# Computational notebook: a nanobody against a YtkA-like domain protein

The target was a YtkA-like domain-containing protein from Macrococcus; the sequence shown may be one domain of it. The binder was a nanobody (VHH).

Target sequence: MKKLFIIAASALMLTACGQETQQEGHEGHGTHSESKSVTPLTVDLKVPAKAKAGDSVKITATVKHGKTFVNEADEVMFEIIKDKDMKNSVKEKVKKAKDGVYTLEYTFKEKGNYNVISHVTAHNQHTMPNADIVVE

Starting binder sequence: QVQLVESGGGLVQAGGSLRLSCAASGSTSRIKLMGWYRQAPGKERELVAAIVSGIDGTYYADSVKGRFTISRDNAKNTVYLQMNSLKPEDTAVYYCAAQLYFQNYNYWGQGTQVTVSS

The two are predicted to dock like this:
């Protein structure tokens, strides 16, 4: 009976374009196991599915540790990859949060298929959900 | 598609050391993250350590900081976990994991048992 847990793994699934579960099925894990369980770091990454070249786009990562918003993450960095060109990504750090929400306002200058990765480090955990945006 | 093969587990006395290896094959140029998770009986699988490409990041669970070191040999597409000062609480099945760019799920190895006796 393996539950896919996973603070990092669950964050990896939050951007769900492929959606699928890690684990066949949902499962409640409660924080109630003997005090040895890790309180998860989770990130809700929101990226519009489409934008026009030249428009400013709001990208957000909402960061929680368990039920608590994280305003003082060690790092929140958005990595933006155009057309699967992994070697030439743009990296933008965001240091300030309001109510756990780290916001990047970004202008996509060129048309293309982009992937946005939110790298979040906090509470000695790292998670990096990603989502796609089409710029036309 | 990536296949992951772990090795290096075993039985060791408390205070001892082990080194785990995880070799990746298949579509390895697209690997964004490689790392180690562990699962003790009756517990959730938890992150132990990870390396993330492109941002030069290494990450450790609090319970292993200072005792475990993750490293990667890019030429061999292999990640290592050096485990020092082992404690009975480190007893678990250790799983190698990888995540590719542009995907939100992990590939998993079959796991290798680490047993630390007092």
């Amino acid at each position: 009976m393996k539950k896919l847990f996973i603070i990092a793994a669950s964050a990896l699934m939050l951007t769900a374009c492929g959606q699928e579960t890690q684990q066949e099925g949902h499962e409640g894990h409660g924080t109630h196991s003997e005090s040895k369980s890790v309180t998860p770091l989770t990130v809700d990454l929101k990226v519009p599915a489409k934008a026009k070249a030249g428009d400013s786009v709001k990208i957000t990562a909402t960061v929680k540790h368990g039920k608590t918003f994280v305003n003082e993450a060690d790092e929140v960095m958005f990595e933006i990859i155009k057309d699967k060109d992994m070697k030439n990504s743009v990296k933008e750090k965001v240091k300030k949060a309001k109510d756990g929400v780290y916001t990047l306002e970004y202008t996509f200058k060129e048309k293309g298929n982009y992937n946005v990765i939110s790298h979040v480090t906090a509470h000695n955990q790292h998670t990096m959900p990603n989502a796609d945006i089409v710029v036309e | 598609q990536v296949q992951l093969v772990e090795s290096g587990g075993g039985l060791v006395q408390a205070g001892g050391s082990l080194r785990l290896s995880c070799a990746a094959s298949g579509s390895t140029s697209r690997i964004k993250l490689m790392g180690w998770y562990r699962q003790a009986p009756g517990k959730e699988r938890e992150l132990v350590a990870a390396i993330v490409s492109g941002i030069d990041g290494t990450y450790y669970a609090d319970s292993v900081k200072g005792r475990f070191t993750i490293s990667r040999d890019n030429a061999k597409n292999t990640v290592y976990l050096q485990m020092n000062s082992l404690k009975p609480e480190d007893t678990a099945v250790y799983y190698c994991a990888a995540q590719l760019y542009f995907q939100n799920y992990n590939y998993w190895g079959q796991g290798t048992q680490v047993t630390v006796s007092s």

Residues are numbered sequentially along each chain as shown, not by an antibody scheme. Structures and binding effects alike were computed, not measured in the laboratory.

## The site

The modelled site combined target strands, carrying residues such as E79, I81, K91, I117, H119 and H126, with loops that supplied K84, M86, N124 and M128. It was a mixed surface: greasy methionines and isoleucines lay among charged and polar groups.

In the starting model, the binder's CDR1 brought R30 near the target's K84, paired K32 with E79, and set L33 against M128. In CDR2, V52 met M128, I55 met M77 and H119, and Y59 met T121 and H126. In CDR3, Y101 and F102 covered a patch around I81 and M86, while Q103 and N104 hydrogen-bonded to N130. The framework residues D62 and K65 reached N124. This design was the first baseline.

## Trial 1: R30L

R30, in the binder's CDR1, sat close to the target's K84, and both side chains carry positive charge. The mutation put a neutral, greasy leucine there.

Predicted binding was improved, and R30L entered the baseline. In the new model, L30 rested against M86. Relief from like-charge repulsion, together with the new hydrophobic contact, probably helped.

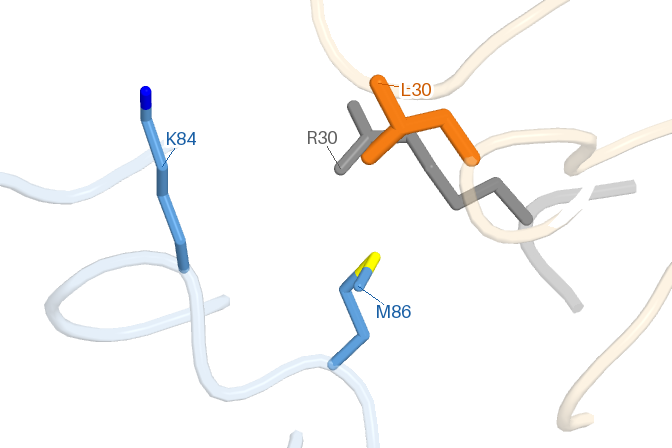
Close-up of R30L, with the old side chain in gray, the new one in orange and the target's K84 and M86 in blue. Dashes in these pictures mark polar contacts in a single prediction; the discussion ignores those that don't recur across predictions.

## Trial 2: I55L

I55, in CDR2, touched M77, K91 and H119 of the target. Leucine kept the size and greasiness but changed the branching.

Predicted binding was reduced, so the baseline stood. L55 still met M77 and K91 but no longer H119. Elsewhere the binder gained a contact from L47 to Q125 and a hydrogen bond from Q99 to the backbone of M128. The altered side-chain shape may have cost more than these gains returned.

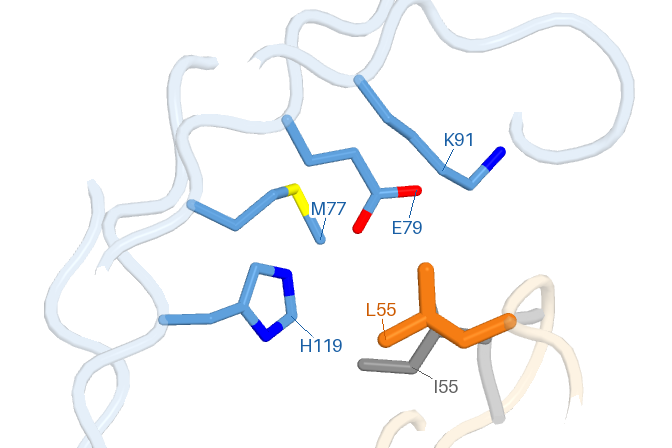
Close-up of I55L beside the target's M77, E79, K91 and H119.

## Trial 3: Y59F

Y59, in CDR2, lay against T121 and H126. This mutation removed the tyrosine's hydroxyl and kept its aromatic ring.

Predicted binding was unchanged, and the baseline kept Y59. F59 made only slight contact with H126 in a somewhat shifted model. The hydroxyl was apparently not essential here, though the contacts alone do not explain why the thinner interface cost nothing.

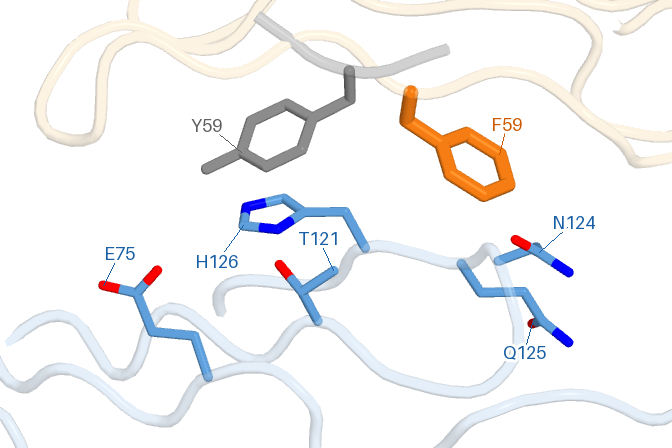
Close-up of Y59F near the target's E75, T121, N124, Q125 and H126.

## Trial 4: K32N

K32, in CDR1, formed a salt bridge with the target's E79 and also touched M128. Asparagine is shorter and uncharged.

Despite the loss of that salt bridge, predicted binding was improved, and K32N joined R30L in the baseline. N32 kept its contact with M128. The listed contacts do not account for the gain; they show only that the charge pair with E79 was dispensable in the model.

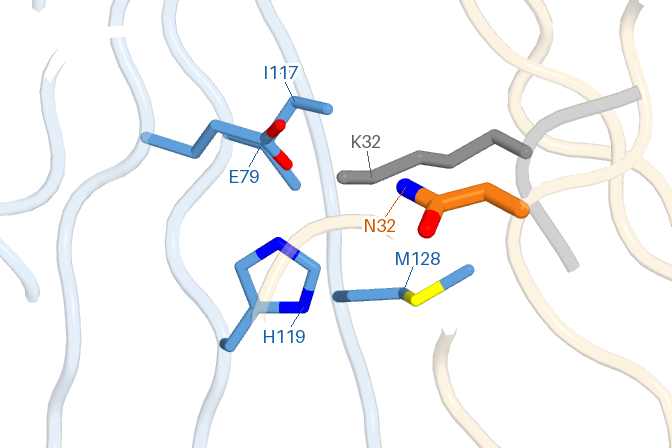
Close-up of K32N with the target's E79, I117, H119 and M128.

## Trial 5: G54V

G54, in CDR2, came only lightly near E79, S89 and K91. Valine added a branched, greasy side chain where there had been none.

Predicted binding was greatly reduced, and the baseline stayed put. V54 itself gained no substantial contact, while neighboring I55 lost its contacts with M77 and H119. The added bulk probably disturbed how this part of CDR2 settled on the target.

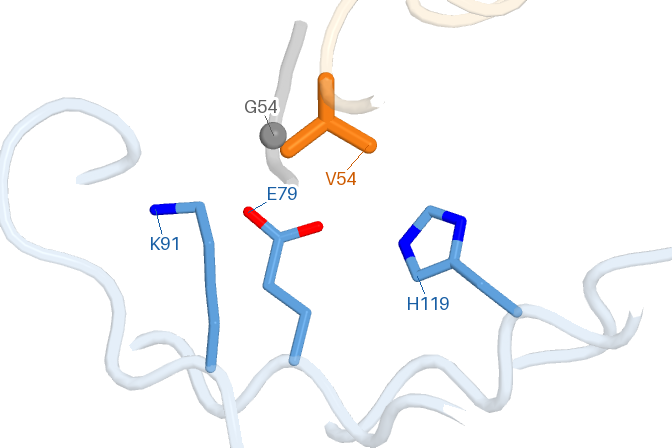
Close-up of G54V near the target's E79, K91 and H119.

## Trial 6: V52I/Q99K

Two mutations were made together. V52, in CDR2, touched H126, and Q99, in CDR3, touched M128. Isoleucine slightly enlarged the first side chain; lysine brought a positive charge to the second position.

Predicted binding was greatly reduced, leaving the baseline as it was. The model was too uncertain for new contacts to be read. Placing a charge beside greasy M128 may have hurt, but this pair could not separate the two effects.

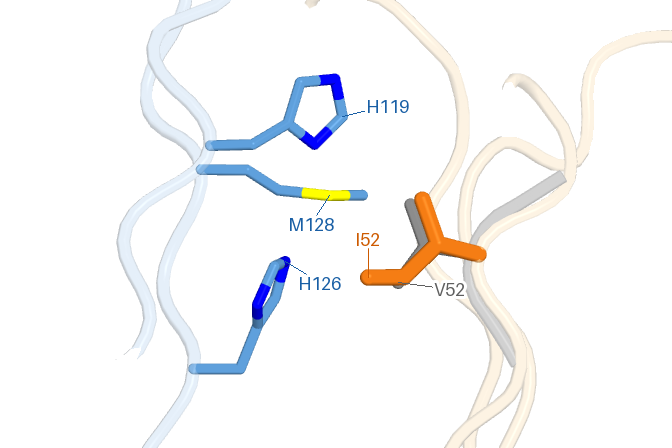
Close-up of V52I, with the variant laid onto the earlier design's pose, near the target's H119, H126 and M128.

## Trial 7: N32H

N32, the CDR1 residue introduced in trial 4, touched M128. Histidine offered a larger, aromatic side chain at the same place.

Predicted binding was reduced, and N32 remained in the baseline. H32 actually gained a hydrogen bond to E79 and a contact with I117 while keeping M128, but V52 lost its contact with H126. The larger ring may have shifted the binder unfavorably, so added local contacts did not mean a better interface.

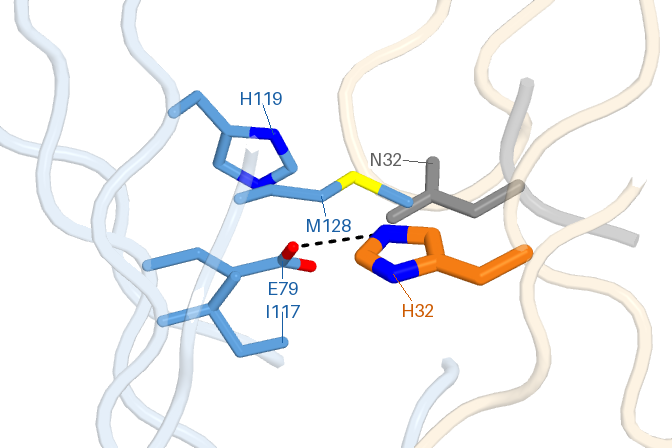
Close-up of N32H with the target's E79, I117, H119 and M128.

## Trial 8: V52I/Y59F

Two CDR2 residues changed. V52 touched H126; Y59 hydrogen-bonded to E75 and lay against T121 and H126. The pair added a little greasy bulk at 52 and removed the hydroxyl at 59.

Predicted binding was improved, and both mutations entered the baseline. I52 kept H126, while F59 gave up the bond to E75 but touched T121, N124, Q125 and H126. D56 also gained a salt bridge with K91. Better hydrophobic coverage is a plausible reason. Y59F alone had made no difference on an earlier baseline, so V52I or the combination may matter, but neither was isolated here.

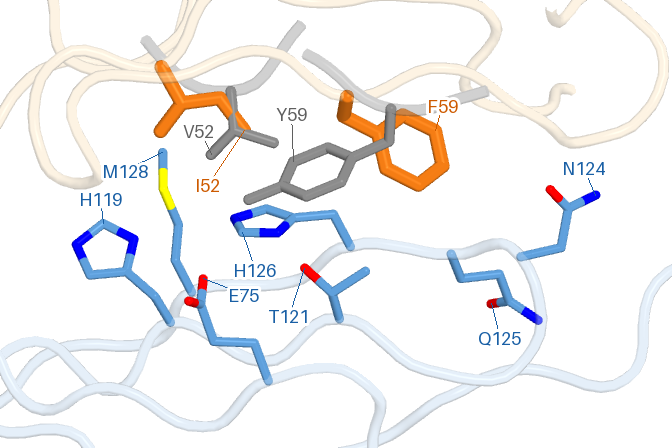
Close-up of V52I/Y59F around the target's E75, H119, T121, N124, Q125, H126 and M128.

## Trial 9: G54N

In the new baseline, the backbone of G54 hydrogen-bonded to K91. Asparagine added a polar side chain.

Predicted binding was greatly reduced, and G54 was retained. N54 gained a hydrogen bond to E79, but the bond to K91 disappeared. So did the salt bridge between D56 and K91, the contact of I55 with H119, and that of F59 with Q125. As with valine, a side chain at 54 seemed to unsettle its neighbors, and polarity did not rescue it.

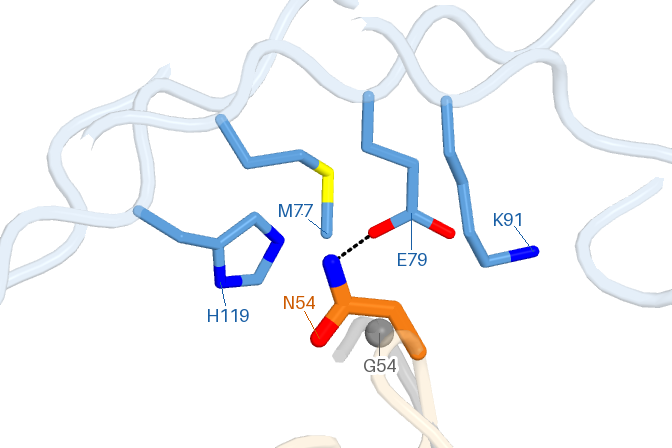
Close-up of G54N near the target's M77, E79, K91 and H119.

## Trial 10: Y101R

Y101, in CDR3, lay against I81, M86 and I117. Arginine replaced its aromatic ring with a long, charged side chain.

Predicted binding was greatly reduced, and the baseline was not altered. The binder adopted a different pose in which R101 held no lasting contact with the target. A positive charge was probably a poor substitute for an aromatic ring on this greasy patch.

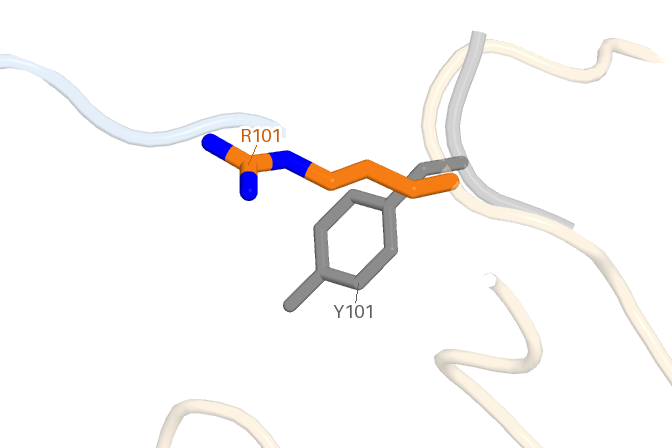
Close-up of Y101R, with the old binder laid onto the new pose and no target residue close enough to be drawn.

## Trial 11: I52L/Y101H

I52 touched H126, and Y101 covered I81, M86 and I117. Leucine changed the branching at 52, while histidine put a smaller, more polar ring at 101.

Predicted binding was greatly reduced, so neither mutation was kept. The model was not reliable enough to assign new contacts. Histidine may have been too polar for the patch beneath Y101, but the share due to I52L remained unknown.

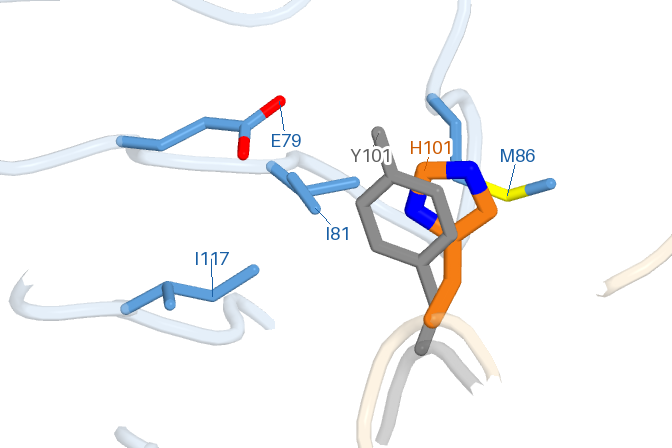
Close-up of Y101H, with the variant laid onto the earlier design's pose, near the target's E79, I81, M86 and I117.

## Trial 12: L33V/I55E

L33 touched M128, and I55 touched M77 and H119. Valine trimmed the first side chain; glutamate gave the second a negative charge.

Predicted binding was unchanged, and the baseline kept L33 and I55. V33 met H126 and M128, while E55 formed a salt bridge with K91. N32 and L47 gained hydrogen bonds to E79 and N124, and E46 touched N124. Against this, I52 lost H126, and both G54 and D56 lost their bonds to K91. The new charge pair may have offset some lost contacts.

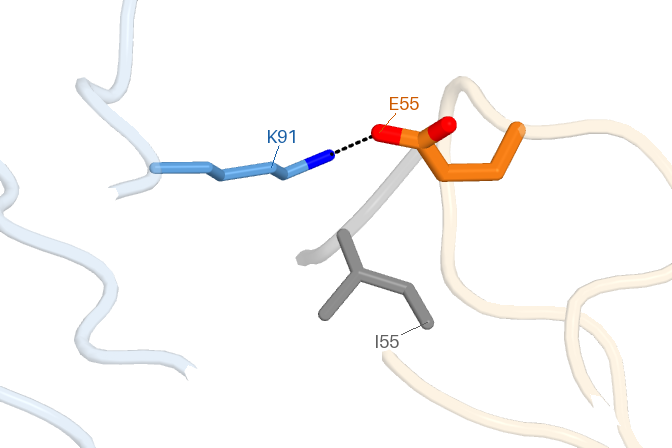
Close-up of I55E, with the old binder laid onto the new pose, near the target's K91.

## Trial 13: Y105K

Y105, in CDR3, touched the target's F5. Lysine exchanged that aromatic side chain for a flexible, charged one.

Predicted binding was unchanged, and Y105 stayed in the baseline. K105 held no lasting contact with the target. The contact with F5 therefore appeared to contribute little.

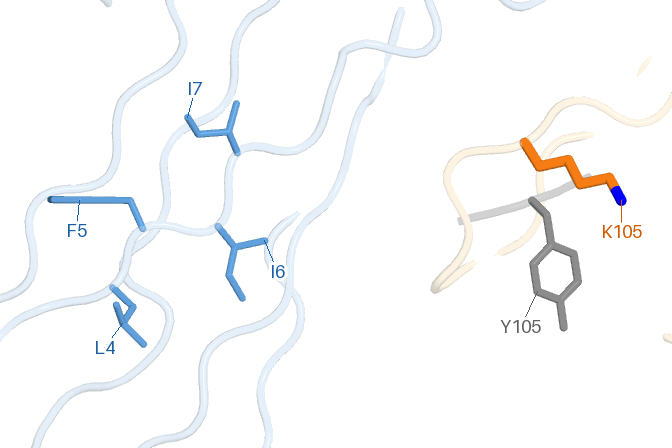
Close-up of Y105K near the target's L4, F5, I6 and I7.

## Trial 14: S53T

S53, in CDR2, only grazed K91. Threonine added one methyl group and kept the hydroxyl.

Predicted binding was unchanged, and S53 was retained. T53 also made only marginal contact with K91, although Y101 gained a hydrogen bond to E79. Such a small change at the edge of the contact area probably had little to act on.

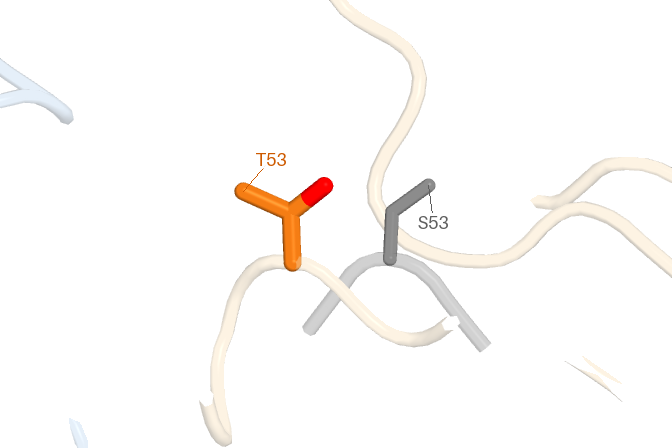
Close-up of S53T, with no target residue close enough to be drawn.

## Trial 15: F102D/Y107F

F102, in CDR3, covered I81, K84, M86 and N115, whereas Y107 had no lasting target contact. Aspartate replaced a greasy ring with a negative charge; phenylalanine removed a hydroxyl.

Predicted binding was greatly reduced, and the baseline was kept. The pose changed, and neither D102 nor F107 held on to the target. Loss of the aromatic contact at 102 is the likelier cause, though the two mutations were not separated.

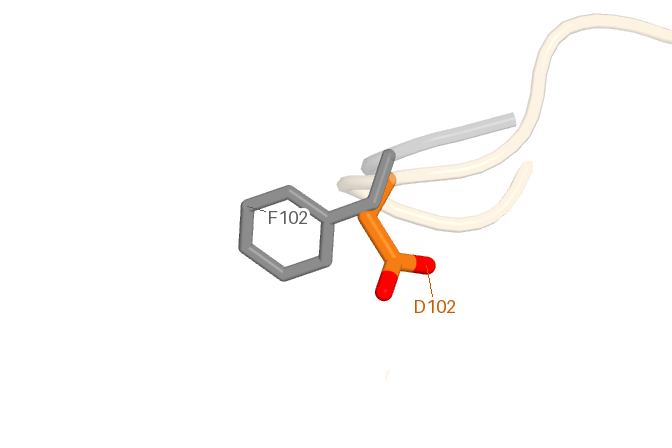
Close-up of F102D, with the old binder laid onto the new pose and no target residue close enough to be drawn.

## Trial 16: L33G/G54S

L33 touched M128, and the backbone of G54 hydrogen-bonded to K91. Glycine removed the side chain at 33, while serine added a small polar one at 54.

Predicted binding was reduced, and the baseline stood. G33 kept only a trace of contact with M128. S54 retained the backbone bond to K91 and gained a hydrogen bond to E79, and I52 gained M128. However, D56 lost its salt bridge with K91, and D62 lost its backbone bond to N124. Missing greasy bulk at 33 may have contributed, but the pair left its share unresolved.

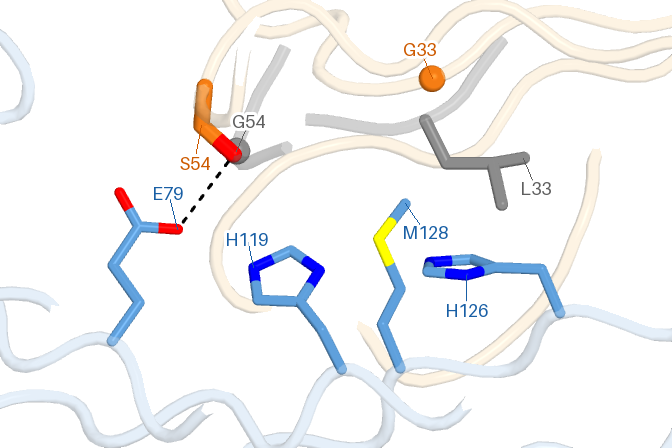
Close-up of L33G/G54S near the target's E79, H119, H126 and M128.

## The final design

The overall best was the baseline set in trial 8, carrying R30L/K32N/V52I/Y59F. Its predicted binding was greatly improved over the start, and its interface was modelled with confidence.

Final binder sequence: QVQLVESGGGLVQAGGSLRLSCAASGSTSLINLMGWYRQAPGKERELVAAIISGIDGTFYADSVKGRFTISRDNAKNTVYLQMNSLKPEDTAVYYCAAQLYFQNYNYWGQGTQVTVSS

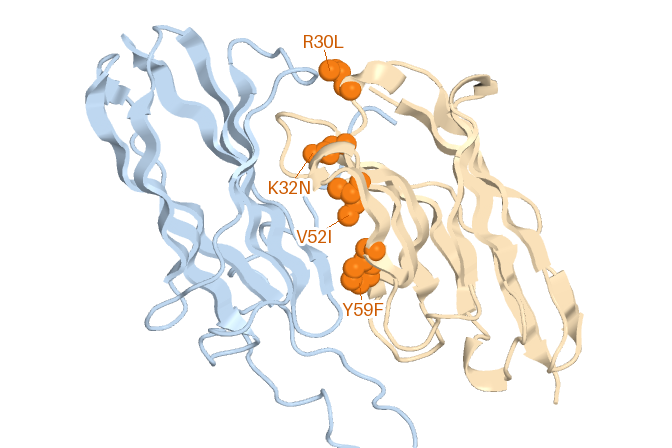
The whole final complex, with the target in pale blue, the binder in pale orange and the side chains that differ from the start as orange spheres.

## What this target wants from a binder

The predictions favor an aromatic CDR3 anchor. Y101 and F102 covered the greasy patch around I81, M86 and I117, and every charged or more polar replacement tried there came with a large predicted loss, although the histidine and aspartate variants each carried a second mutation. Y105, by contrast, appeared replaceable.

In CDR1, the predictions favor a neutral, greasy residue at 30, near K84 and M86, and a compact, uncharged asparagine at 32. Neither a salt bridge nor a hydrogen bond to E79 ensured a better result. At 33, a greasy side chain facing M128 looks sensible, but both tests there were paired with other changes.

In CDR2, the favored arrangement was I52 with F59 against the H126 region, credited as a pair. Glycine is the safest choice at 54: valine and asparagine were each strongly unfavorable alone, and serine was part of a reduced pair. Isoleucine at 55 was preferred to leucine, while glutamate was tolerated alongside L33V, perhaps through its salt bridge with K91.

What to avoid, then, is charge on the CDR3 aromatic patch, positive charge at 30 beside K84, and added side chains at 54. The hydrogen bonds from Q103 and N104 to N130 persisted in the final model, but neither residue was mutated, so their importance remains open. A new contact should be judged by what it costs its neighbors: several mutations gained a bond to E79 without any predicted improvement.